The target is a fasciclin domain-containing protein from Hymenobacteraceae.

Target sequence: MKKYINCKQRFILAACALLLSSCDFAGLEFQKDDKYHYEVLDPKINMSAWDYINQPRADTLFNMAIQGVKYAGLEEEYKKQGRTFIIPTWTTFKRVNTSNGTLNSAAYFYKRKPDGTNATGWKDIPVETVRKFFLYHIVDGEYSFDELTPDNTVVTTLLDEADNKMTLRVLNDRNSRIEVNNYLNTKRTSSIRTSNLQVTNGVVHVTDNYYEPGVK

Starting minibinder sequence: MDEIEKELKNISKLDLSPSDQKLIDESRRIYSQKEKSEDSRAMSILRYVGRNMKEEDKELFNIILQVLGDYEPRVGDQFIRAYLMGEDDQ

The two are predicted to dock like this:
Amino acid sequence: MKKYINCKQRFILAACALLLSSCDFAGLEFQKDDKYHYEVLDPKINMSAWDYINQPRADTLFNMAIQGVKYAGLEEEYKKQGRTFIIPTWTTFKRVNTSNGTLNSAAYFYKRKPDGTNATGWKDIPVETVRKFFLYHIVDGEYSFDELTPDNTVVTTLLDEADNKMTLRVLNDRNSRIEVNNYLNTKRTSSIRTSNLQVTNGVVHVTDNYYEPGVK
Amino acid sequence: MDEIEKELKNISKLDLSPSDQKLIDESRRIYSQKEKSEDSRAMSILRYVGRNMKEEDKELFNIILQVLGDYEPRVGDQFIRAYLMGEDDQ
Repeated sequence: MKKYINCKQRFILAACALLLSSCDFAGLEFQKDDKYHYEVLDPKINMSAWDYINQPRADTLFNMAIQGVKYAGLEEEYKKQGRTFIIPTWTTFKRVNTSNGTLNSAAYFYKRKPDGTNATGWKDIPVETVRKFFLYHIVDGEYSFDELTPDNTVVTTLLDEADNKMTLRVLNDRNSRIEVNNYLNTKRTSSIRTSNLQVTNGVVHVTDNYYEPGVK
Repeated sequence: MDEIEKELKNISKLDLSPSDQKLIDESRRIYSQKEKSEDSRAMSILRYVGRNMKEEDKELFNIILQVLGDYEPRVGDQFIRAYLMGEDDQ
């Protein structure tokens, strides 16, 4: 088992090392045959947010989020119209310290069990806590690049609490990124990784971080 | 010299499962498209592997995506977008 996984792992790492070491890939050559530019808007996606994240090709990125949504009983919320869905990746939940392979303190599962130890799966976390997490990552209203500006837009999430606001603004860069929770009294702001995916029931923004309400 | 070619050669010496052999065979086909840059071929291999690998390898692949996004955010963002949008009609 471990010997065969190591050989496959070395292949995957070699491909990644090529990407990381290539100046041409990071700059000039990436533009030649690559159909994807952050400055080019994507065509509309002919499926709901729920169907989009459940695509077989997306499973590796979104399997943790899908399992969490199902654990919280929130599947139908991702099918309703007129919403913005901030979808976390695997890294949001299980980010590692690359020096030693342990769970990074920025990962959602870090010390998330009631006893203050690291969660290893969704069942280690009270279901109501997980419900609040996912409801905060669904915004009432469609916030694409047509609605957002470089100034903060205050939006309301589905979290059923008085402190349920979020700010969104477009960063002035070429990667079409959105800064979330640029509040004076909140924790560190963080950029959305892939933005402005227009699905049939709203807008999807993909993140490798997570967000929480500000101080009440 | 060529790290991808070296690893493909080493892996071909193993008695692989049918699904792993399919991953290697398709990776070999993509890499043989010499009209494309080495970086373009590496991107296409990563997209194919990520979309077709077994459950047991997904954690490692996600760690690789984390590292890519942390060290080269522009490349990482472009990869995730390409990975999600189905632009690998190879």

All structures and binding effects described here are computed predictions, not measurements.

## Round 1: Met85Gln

Met85, in the binder's fifth helix, only grazes the target, around Tyr52, Arg57 and Leu197. Replacing it with glutamine is predicted to improve binding, and the mutation is kept. Gln85 also makes little contact, but nearby the binder's Asp77 gains a hydrogen bond to target Thr194, and its Leu84 settles against target Tyr52. The benefit may therefore be indirect.

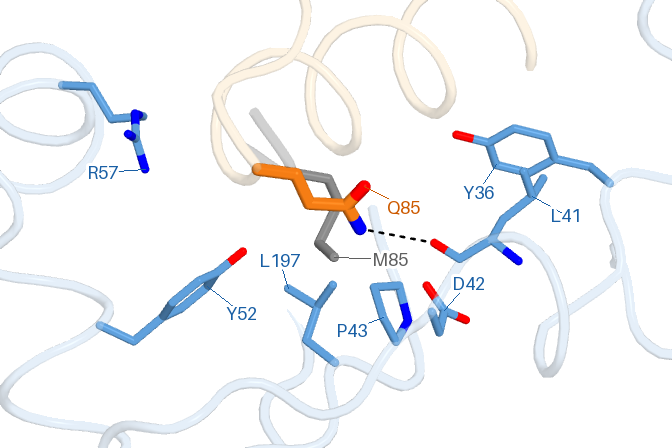
Met85Gln, with the old side chain in gray, the new one in orange and target residues including Tyr52, Arg57 and Leu197 in blue. These views use one predicted model apiece and draw its polar contacts as dashes; only those that persist from model to model count as bonds in the text.

## Round 2: Asp39Tyr, Lys54Tyr, Arg81Ile

In the best design so far, Asp39 rests on target Leu28 and Lys54 brushes target Lys8. Arg81 forms a salt bridge with target Asp42 and a hydrogen bond to the target backbone at Ser195.

Together, the mutations are predicted to impair binding severely. The binder shifts, and although Tyr54 finds hydrogen bonds to target Pro56 and Asp59, Ile81 hardly reaches the target. Losing arginine's polar contacts may contribute.

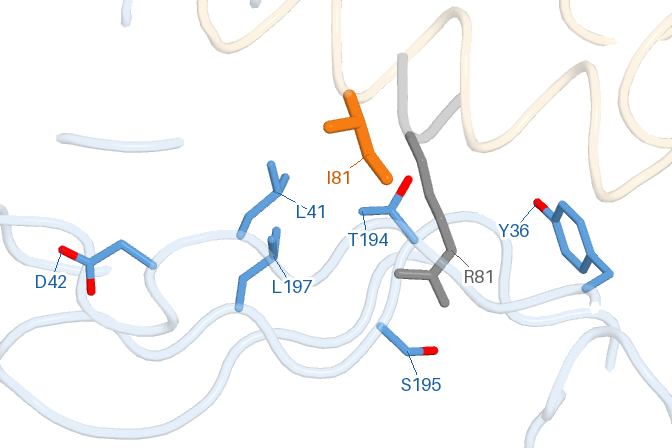
Arg81Ile with target Leu41, Asp42, Thr194 and Ser195.

## Round 3: Glu7Asp, Leu14Ile, Asp70Gln

Glu7 in helix 1 and Asp70 in helix 4 form salt bridges with target Arg10 and Arg95, respectively, while the binder's loop residue Leu14 touches target Cys7. This combination is predicted to impair binding greatly. The binder moves, both bridges disappear and Ile14 has no stable partner. Plausibly, aspartate is too short at position 7, and neutral glutamine cannot replace the charge at 70.

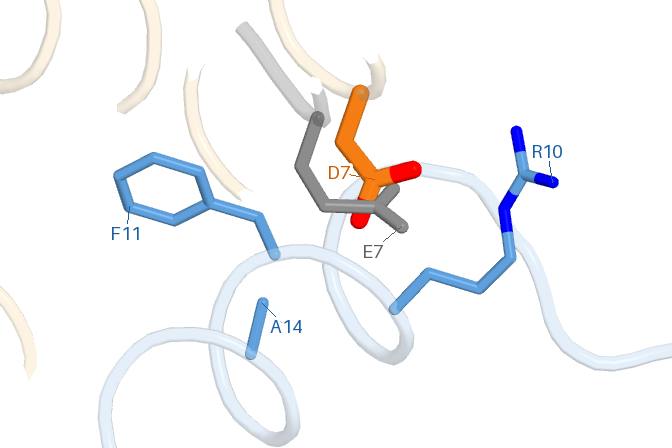
Glu7Asp with target Arg10, Phe11 and Ala14.

## Round 4: Asp20Thr, Lys58Pro, Asp70Gln

Each original residue pairs with an opposite charge: Asp20 with target Lys8, Lys58 with target Asp59, and Asp70 with target Arg95. Replacing them is predicted to impair binding sharply. These pairings vanish as the binder shifts. Proline may also distort helix 4, though the effects cannot be separated.

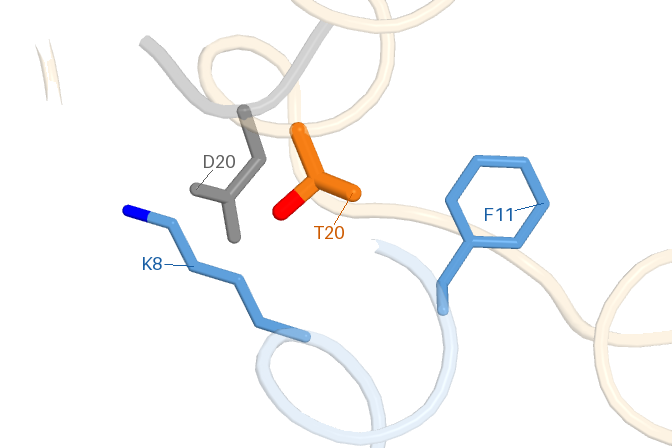
Asp20Thr with target Lys8 and Phe11, the old binder overlaid on the new pose.

## Round 5: Asp39Asn, Glu59Asp, Leu60Lys

The binder's Asp39, Glu59 and Leu60 lie against target Leu28, Trp90 and Gln9, respectively. The new trio is predicted to impair binding. Asn39 now meets target Phe25, Asp59 adds a hydrogen bond to Trp90, and Lys60 stays on Gln9. These local contacts do not explain the decline, although helix 1 loses some packing on target Phe11 and Ala14.

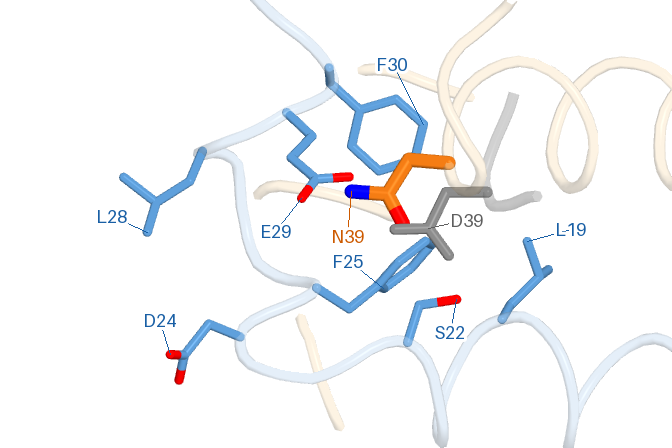
Asp39Asn with target Ser22, Phe25 and Leu28.

## Round 6: Leu46Val, Val67Phe, Arg81Leu

Leu46 in helix 3 sits on target Ala15, Val67 skims target Leu20 and Thr98, and Arg81 pairs with target Asp42. The substitutions are predicted to impair binding. Phe67 gains contact with Thr98, but the shorter Val46 loosens from Ala15, and Leu81 offers only packing, on target Leu41 and Thr194. The added bulk apparently fails to offset the losses.

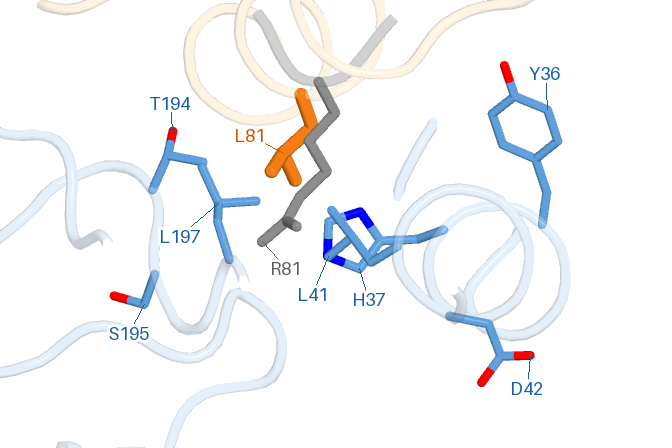
Arg81Leu with target Leu41, Asp42 and Thr194.

## Round 7: Glu7Ser, Glu38Leu, Asp77Asn

Three binder acids change: Glu7, paired with target Arg10; Glu38, at the edge of target Leu18; and Asp77, hydrogen-bonded to target Thr194. Removing their charges is predicted to impair binding. In a shifted pose, Ser7 touches target Thr98, Leu38 has no lasting contact and Asn77 bonds to the backbone of target Arg193. Displacement of helix 1 may be part of the cost.

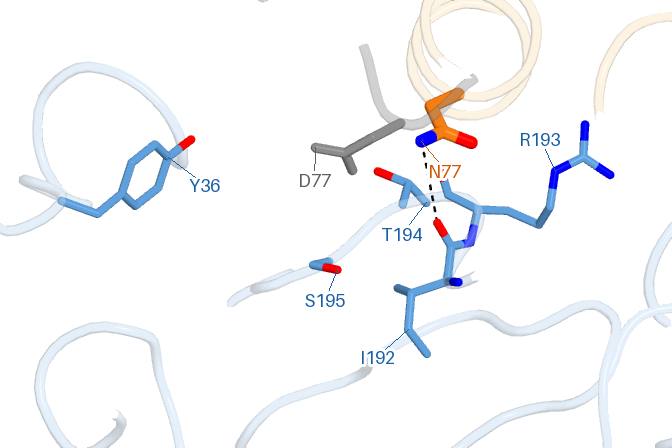
Asp77Asn with target Arg193, Thr194 and Ser195.

## Round 8: Glu7Pro, Lys58Glu, Leu65Met

Glu7 and Lys58 make salt bridges to target Arg10 and Asp59, and the backbone of Leu65 bonds to target Arg193. This set is predicted to impair binding heavily. The binder slips and loses both bridges, leaving Glu58 on target Thr60 and Met65 on target Leu61. A proline within helix 1 and a charge reversal near Asp59 are both plausible causes.

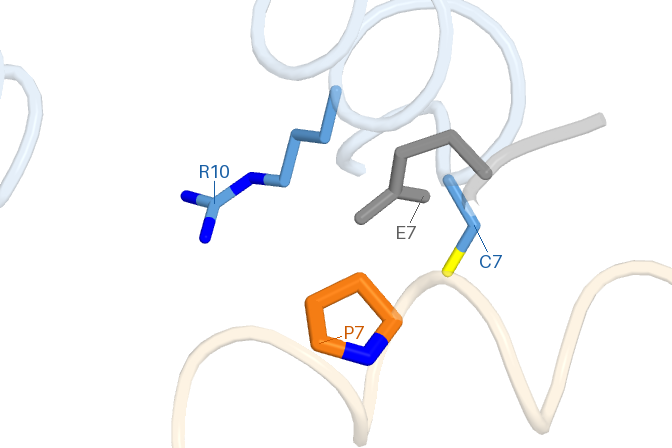
Glu7Pro with target Cys7 and Arg10, the old binder overlaid on the new pose.

## Round 9: Leu8Ala, Ile63Asn, Gln78Glu

All three original side chains touch aromatic rings: Leu8 meets target Phe11, Ile63 meets target Trp90 as well as Val96, and Gln78 meets target Tyr36. Changing them is predicted to impair binding drastically. The binder can no longer be placed reliably, so its new contacts are unknown. Lost hydrophobic packing at positions 8 and 63 is a reasonable suspect.

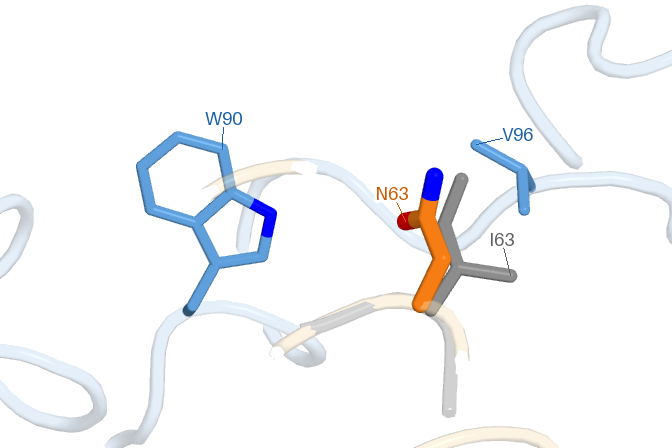
Ile63Asn with target Trp90 and Val96.

## Round 10: Asn62His

Asn62, in helix 4, donates a hydrogen bond to the backbone of target Thr60 and leans on target Trp90. Histidine here is predicted to impair binding. It touches both residues but trades the backbone bond for one to Trp90, while the binder's Ile63 loses contact with that ring. The backbone bond may be the more valuable of the two.

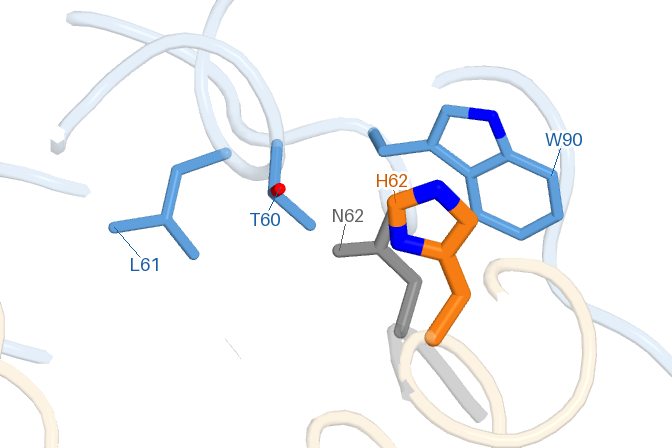
Asn62His with target Thr60, Leu61 and Trp90.

## Round 11: Ile80Pro

Ile80, in helix 5, nestles against target Leu61 and Thr194. This single mutation is predicted to impair binding severely, and no dependable bound arrangement emerges. Proline lacks the backbone amide hydrogen that helps hold a helix together, so it probably disrupts this stretch of the binding surface.

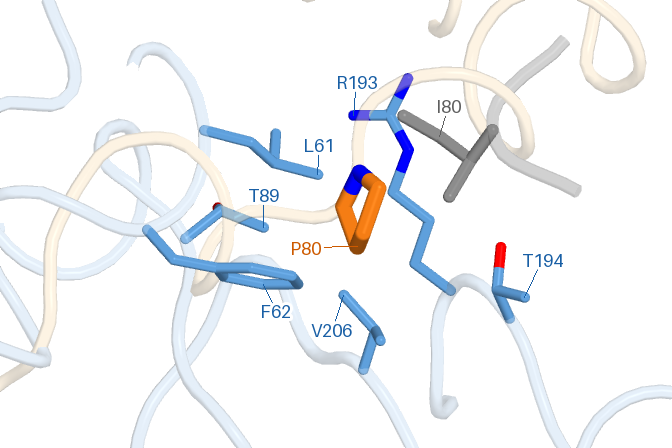
Ile80Pro overlaid on the earlier design's pose, with target Leu61, Phe62 and Thr194.

## Round 12: Leu14Arg, Asn62His, Glu87Ile

Leu14 touches target Cys7, Asn62 bonds to the backbone of target Thr60, and the binder's loop residue Glu87 has no consistent partner. The three mutations are predicted to improve binding, and they join Met85Gln in the best design so far.

His62 now bonds to the backbone of target Asp59 while resting on target Trp90. Ile87 only grazes target Tyr38, and Arg14 approaches target Arg10, normally an unfavorable pairing. Elsewhere, the binder gains packing on target Ile12, Leu18 and Leu19. Since Asn62His alone fares worse, one or both loop mutations must matter, though their own contacts do not show why.

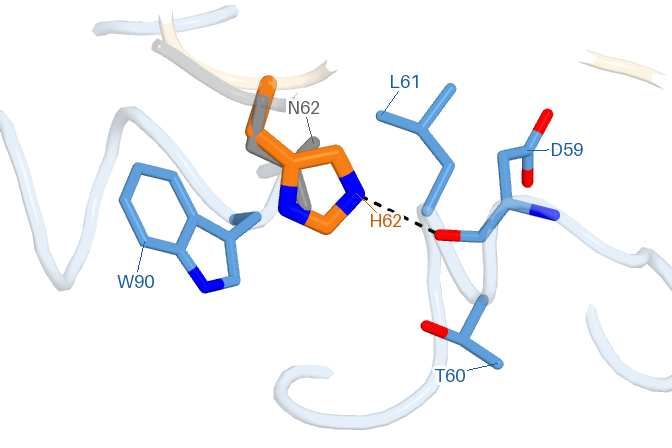
Asn62His with target Asp59, Thr60 and Trp90.

## Round 13: Met43Ile, Asp70Glu, Asp77Tyr

In the updated design, Met43 lies against target Leu19 and Phe30, Asp70 pairs with target Arg95, and Asp77 bridges target Arg177 and Arg193. These replacements are predicted to impair binding greatly. The binder adopts a different pose, with Ile43 on target Pro150, Tyr77 on target Phe145 and Glu70 away from Arg95. The lost salt bridges may have helped set its orientation.

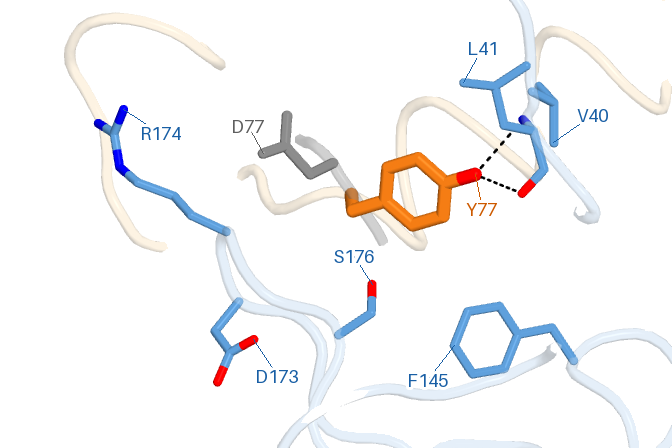
Asp77Tyr with target Phe145, Asp173 and Ser176, the old binder overlaid on the new pose.

## Round 14: His62Met

His62 combines a hydrogen bond to the backbone of target Asp59 with packing on target Trp90. Methionine is predicted to impair binding sharply. It touches target Leu61 and Trp90, but the hydrogen bond is gone and the binder shifts. As in round 10, contact with the ring seems insufficient without a bond to the target backbone.

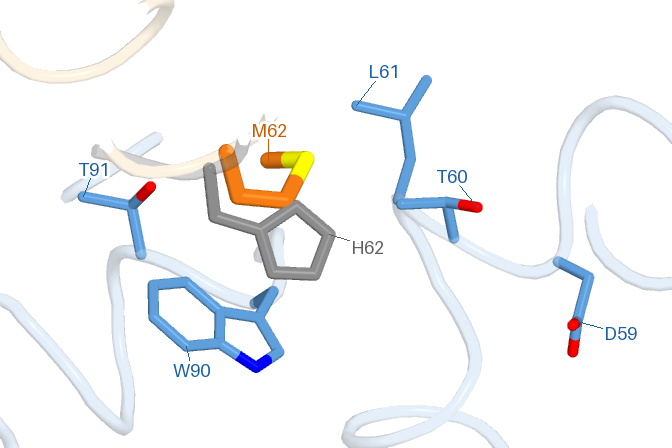
His62Met with target Asp59, Leu61 and Trp90.

## Round 15: Asp70His

Asp70 has mixed surroundings, pairing with target Arg95 while sitting near the like charge of target Asp208. Swapping in histidine is predicted to impair binding drastically, leaving the binder's position uncertain. The attraction to Arg95 probably outweighs any repulsion, which also fits the earlier variants carrying Gln70 or Glu70, none of which retains that bridge.

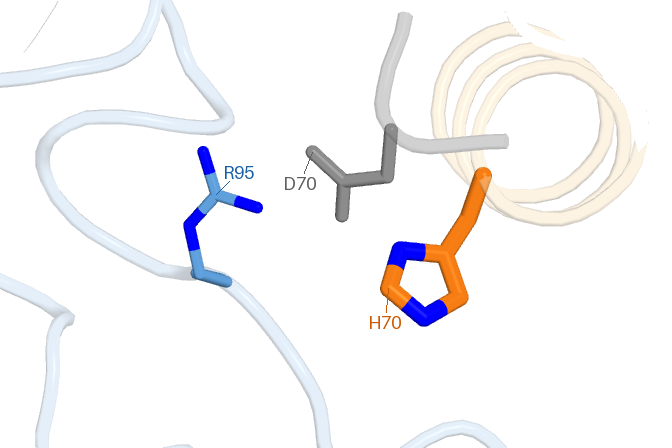
Asp70His overlaid on the earlier design's pose, with target Arg95.

## Round 16: Met43Phe, His62Val, Ile80Gln

Met43 contacts target Leu19 and Phe30, His62 engages target Asp59 and Trp90, and Ile80 now only skims target Leu61 and Arg193. The combination is predicted to impair binding severely, with no trustworthy pose to inspect. Valine's side chain cannot make histidine's hydrogen bond, though either companion mutation could also contribute.

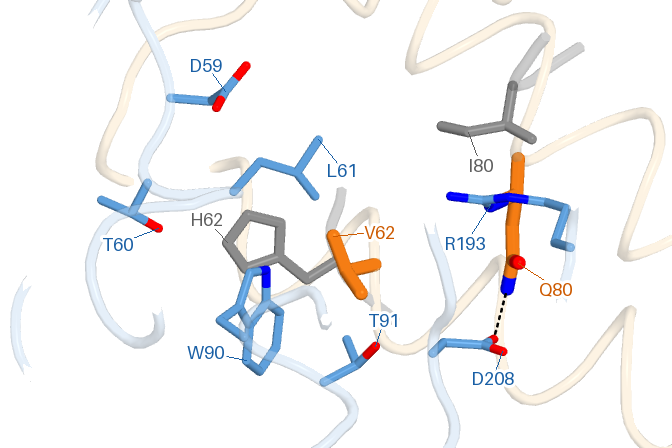
His62Val and Ile80Gln with target Asp59, Leu61, Trp90 and Arg193.

## Round 17: Asp39Gly, Val67Trp, Phe79Tyr

Asp39 touches target Leu19 and hydrogen-bonds to target Ser22, Val67 rests on target Leu20, and the binder's Phe79 has no persistent target contact. Mutating them is predicted to impair binding heavily. Gly39 loses the hydrogen bond, Trp67 leaves Leu20 for target Met1, Leu13 and Thr98, and Tyr79 remains unengaged. Glycine may loosen helix 3, and tryptophan may be too large for valine's place.

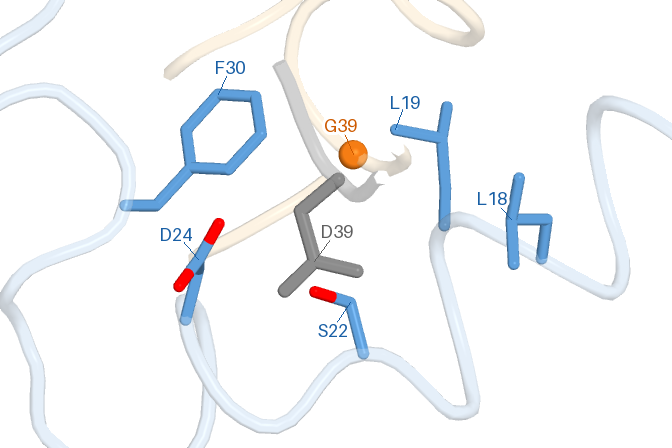
Asp39Gly with target Leu19, Ser22 and Phe30.

## The best design

The overall best is the round 12 design, carrying Leu14Arg, Asn62His, Met85Gln and Glu87Ile. Together, these are predicted to improve binding greatly over the start.

Final sequence: MDEIEKELKNISKRDLSPSDQKLIDESRRIYSQKEKSEDSRAMSILRYVGRNMKEEDKELFHIILQVLGDYEPRVGDQFIRAYLQGIDDQ

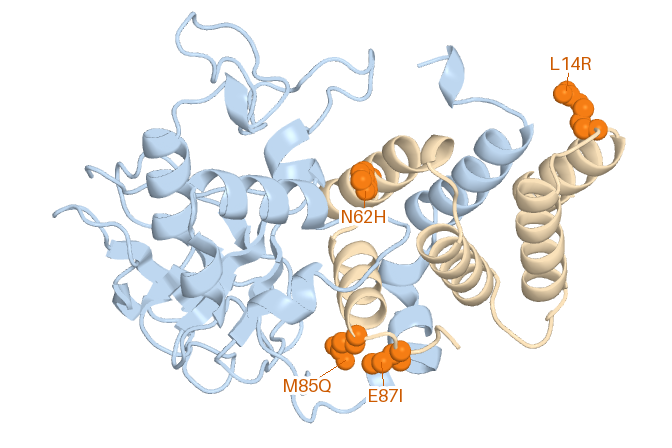
The whole final complex, with the target in pale blue, the binder in pale orange and side chains that differ from the start as orange spheres.

## What this target wants

The predictions favor a broad hydrophobic surface against the target helix running from Cys7 to Leu20. The binder's Ile4, Leu8, Ile11 and Ile45 gather around target Phe11, while its Met43, Val67 and Leu68 cover target Leu19 and Leu20.

The clearest side-chain preferences lie in helix 4. Position 62 favors a polar residue that bonds to the target backbone at Asp59 or Thr60 while touching target Trp90. Asparagine does this, as does histidine when accompanied by Arg14 and Ile87. Position 70 favors aspartate facing target Arg95. In helix 5, glutamine is preferred to methionine at 85.

The predictions also support keeping the binder's Glu7, Asp20 and Asp77 opposite the target's Arg10, Lys8 and Arg177/Arg193, respectively, though that evidence comes only from combined mutations. They argue against breaking these salt bridges, putting proline within the binding helices, or giving up a well-placed polar contact for hydrophobic bulk alone.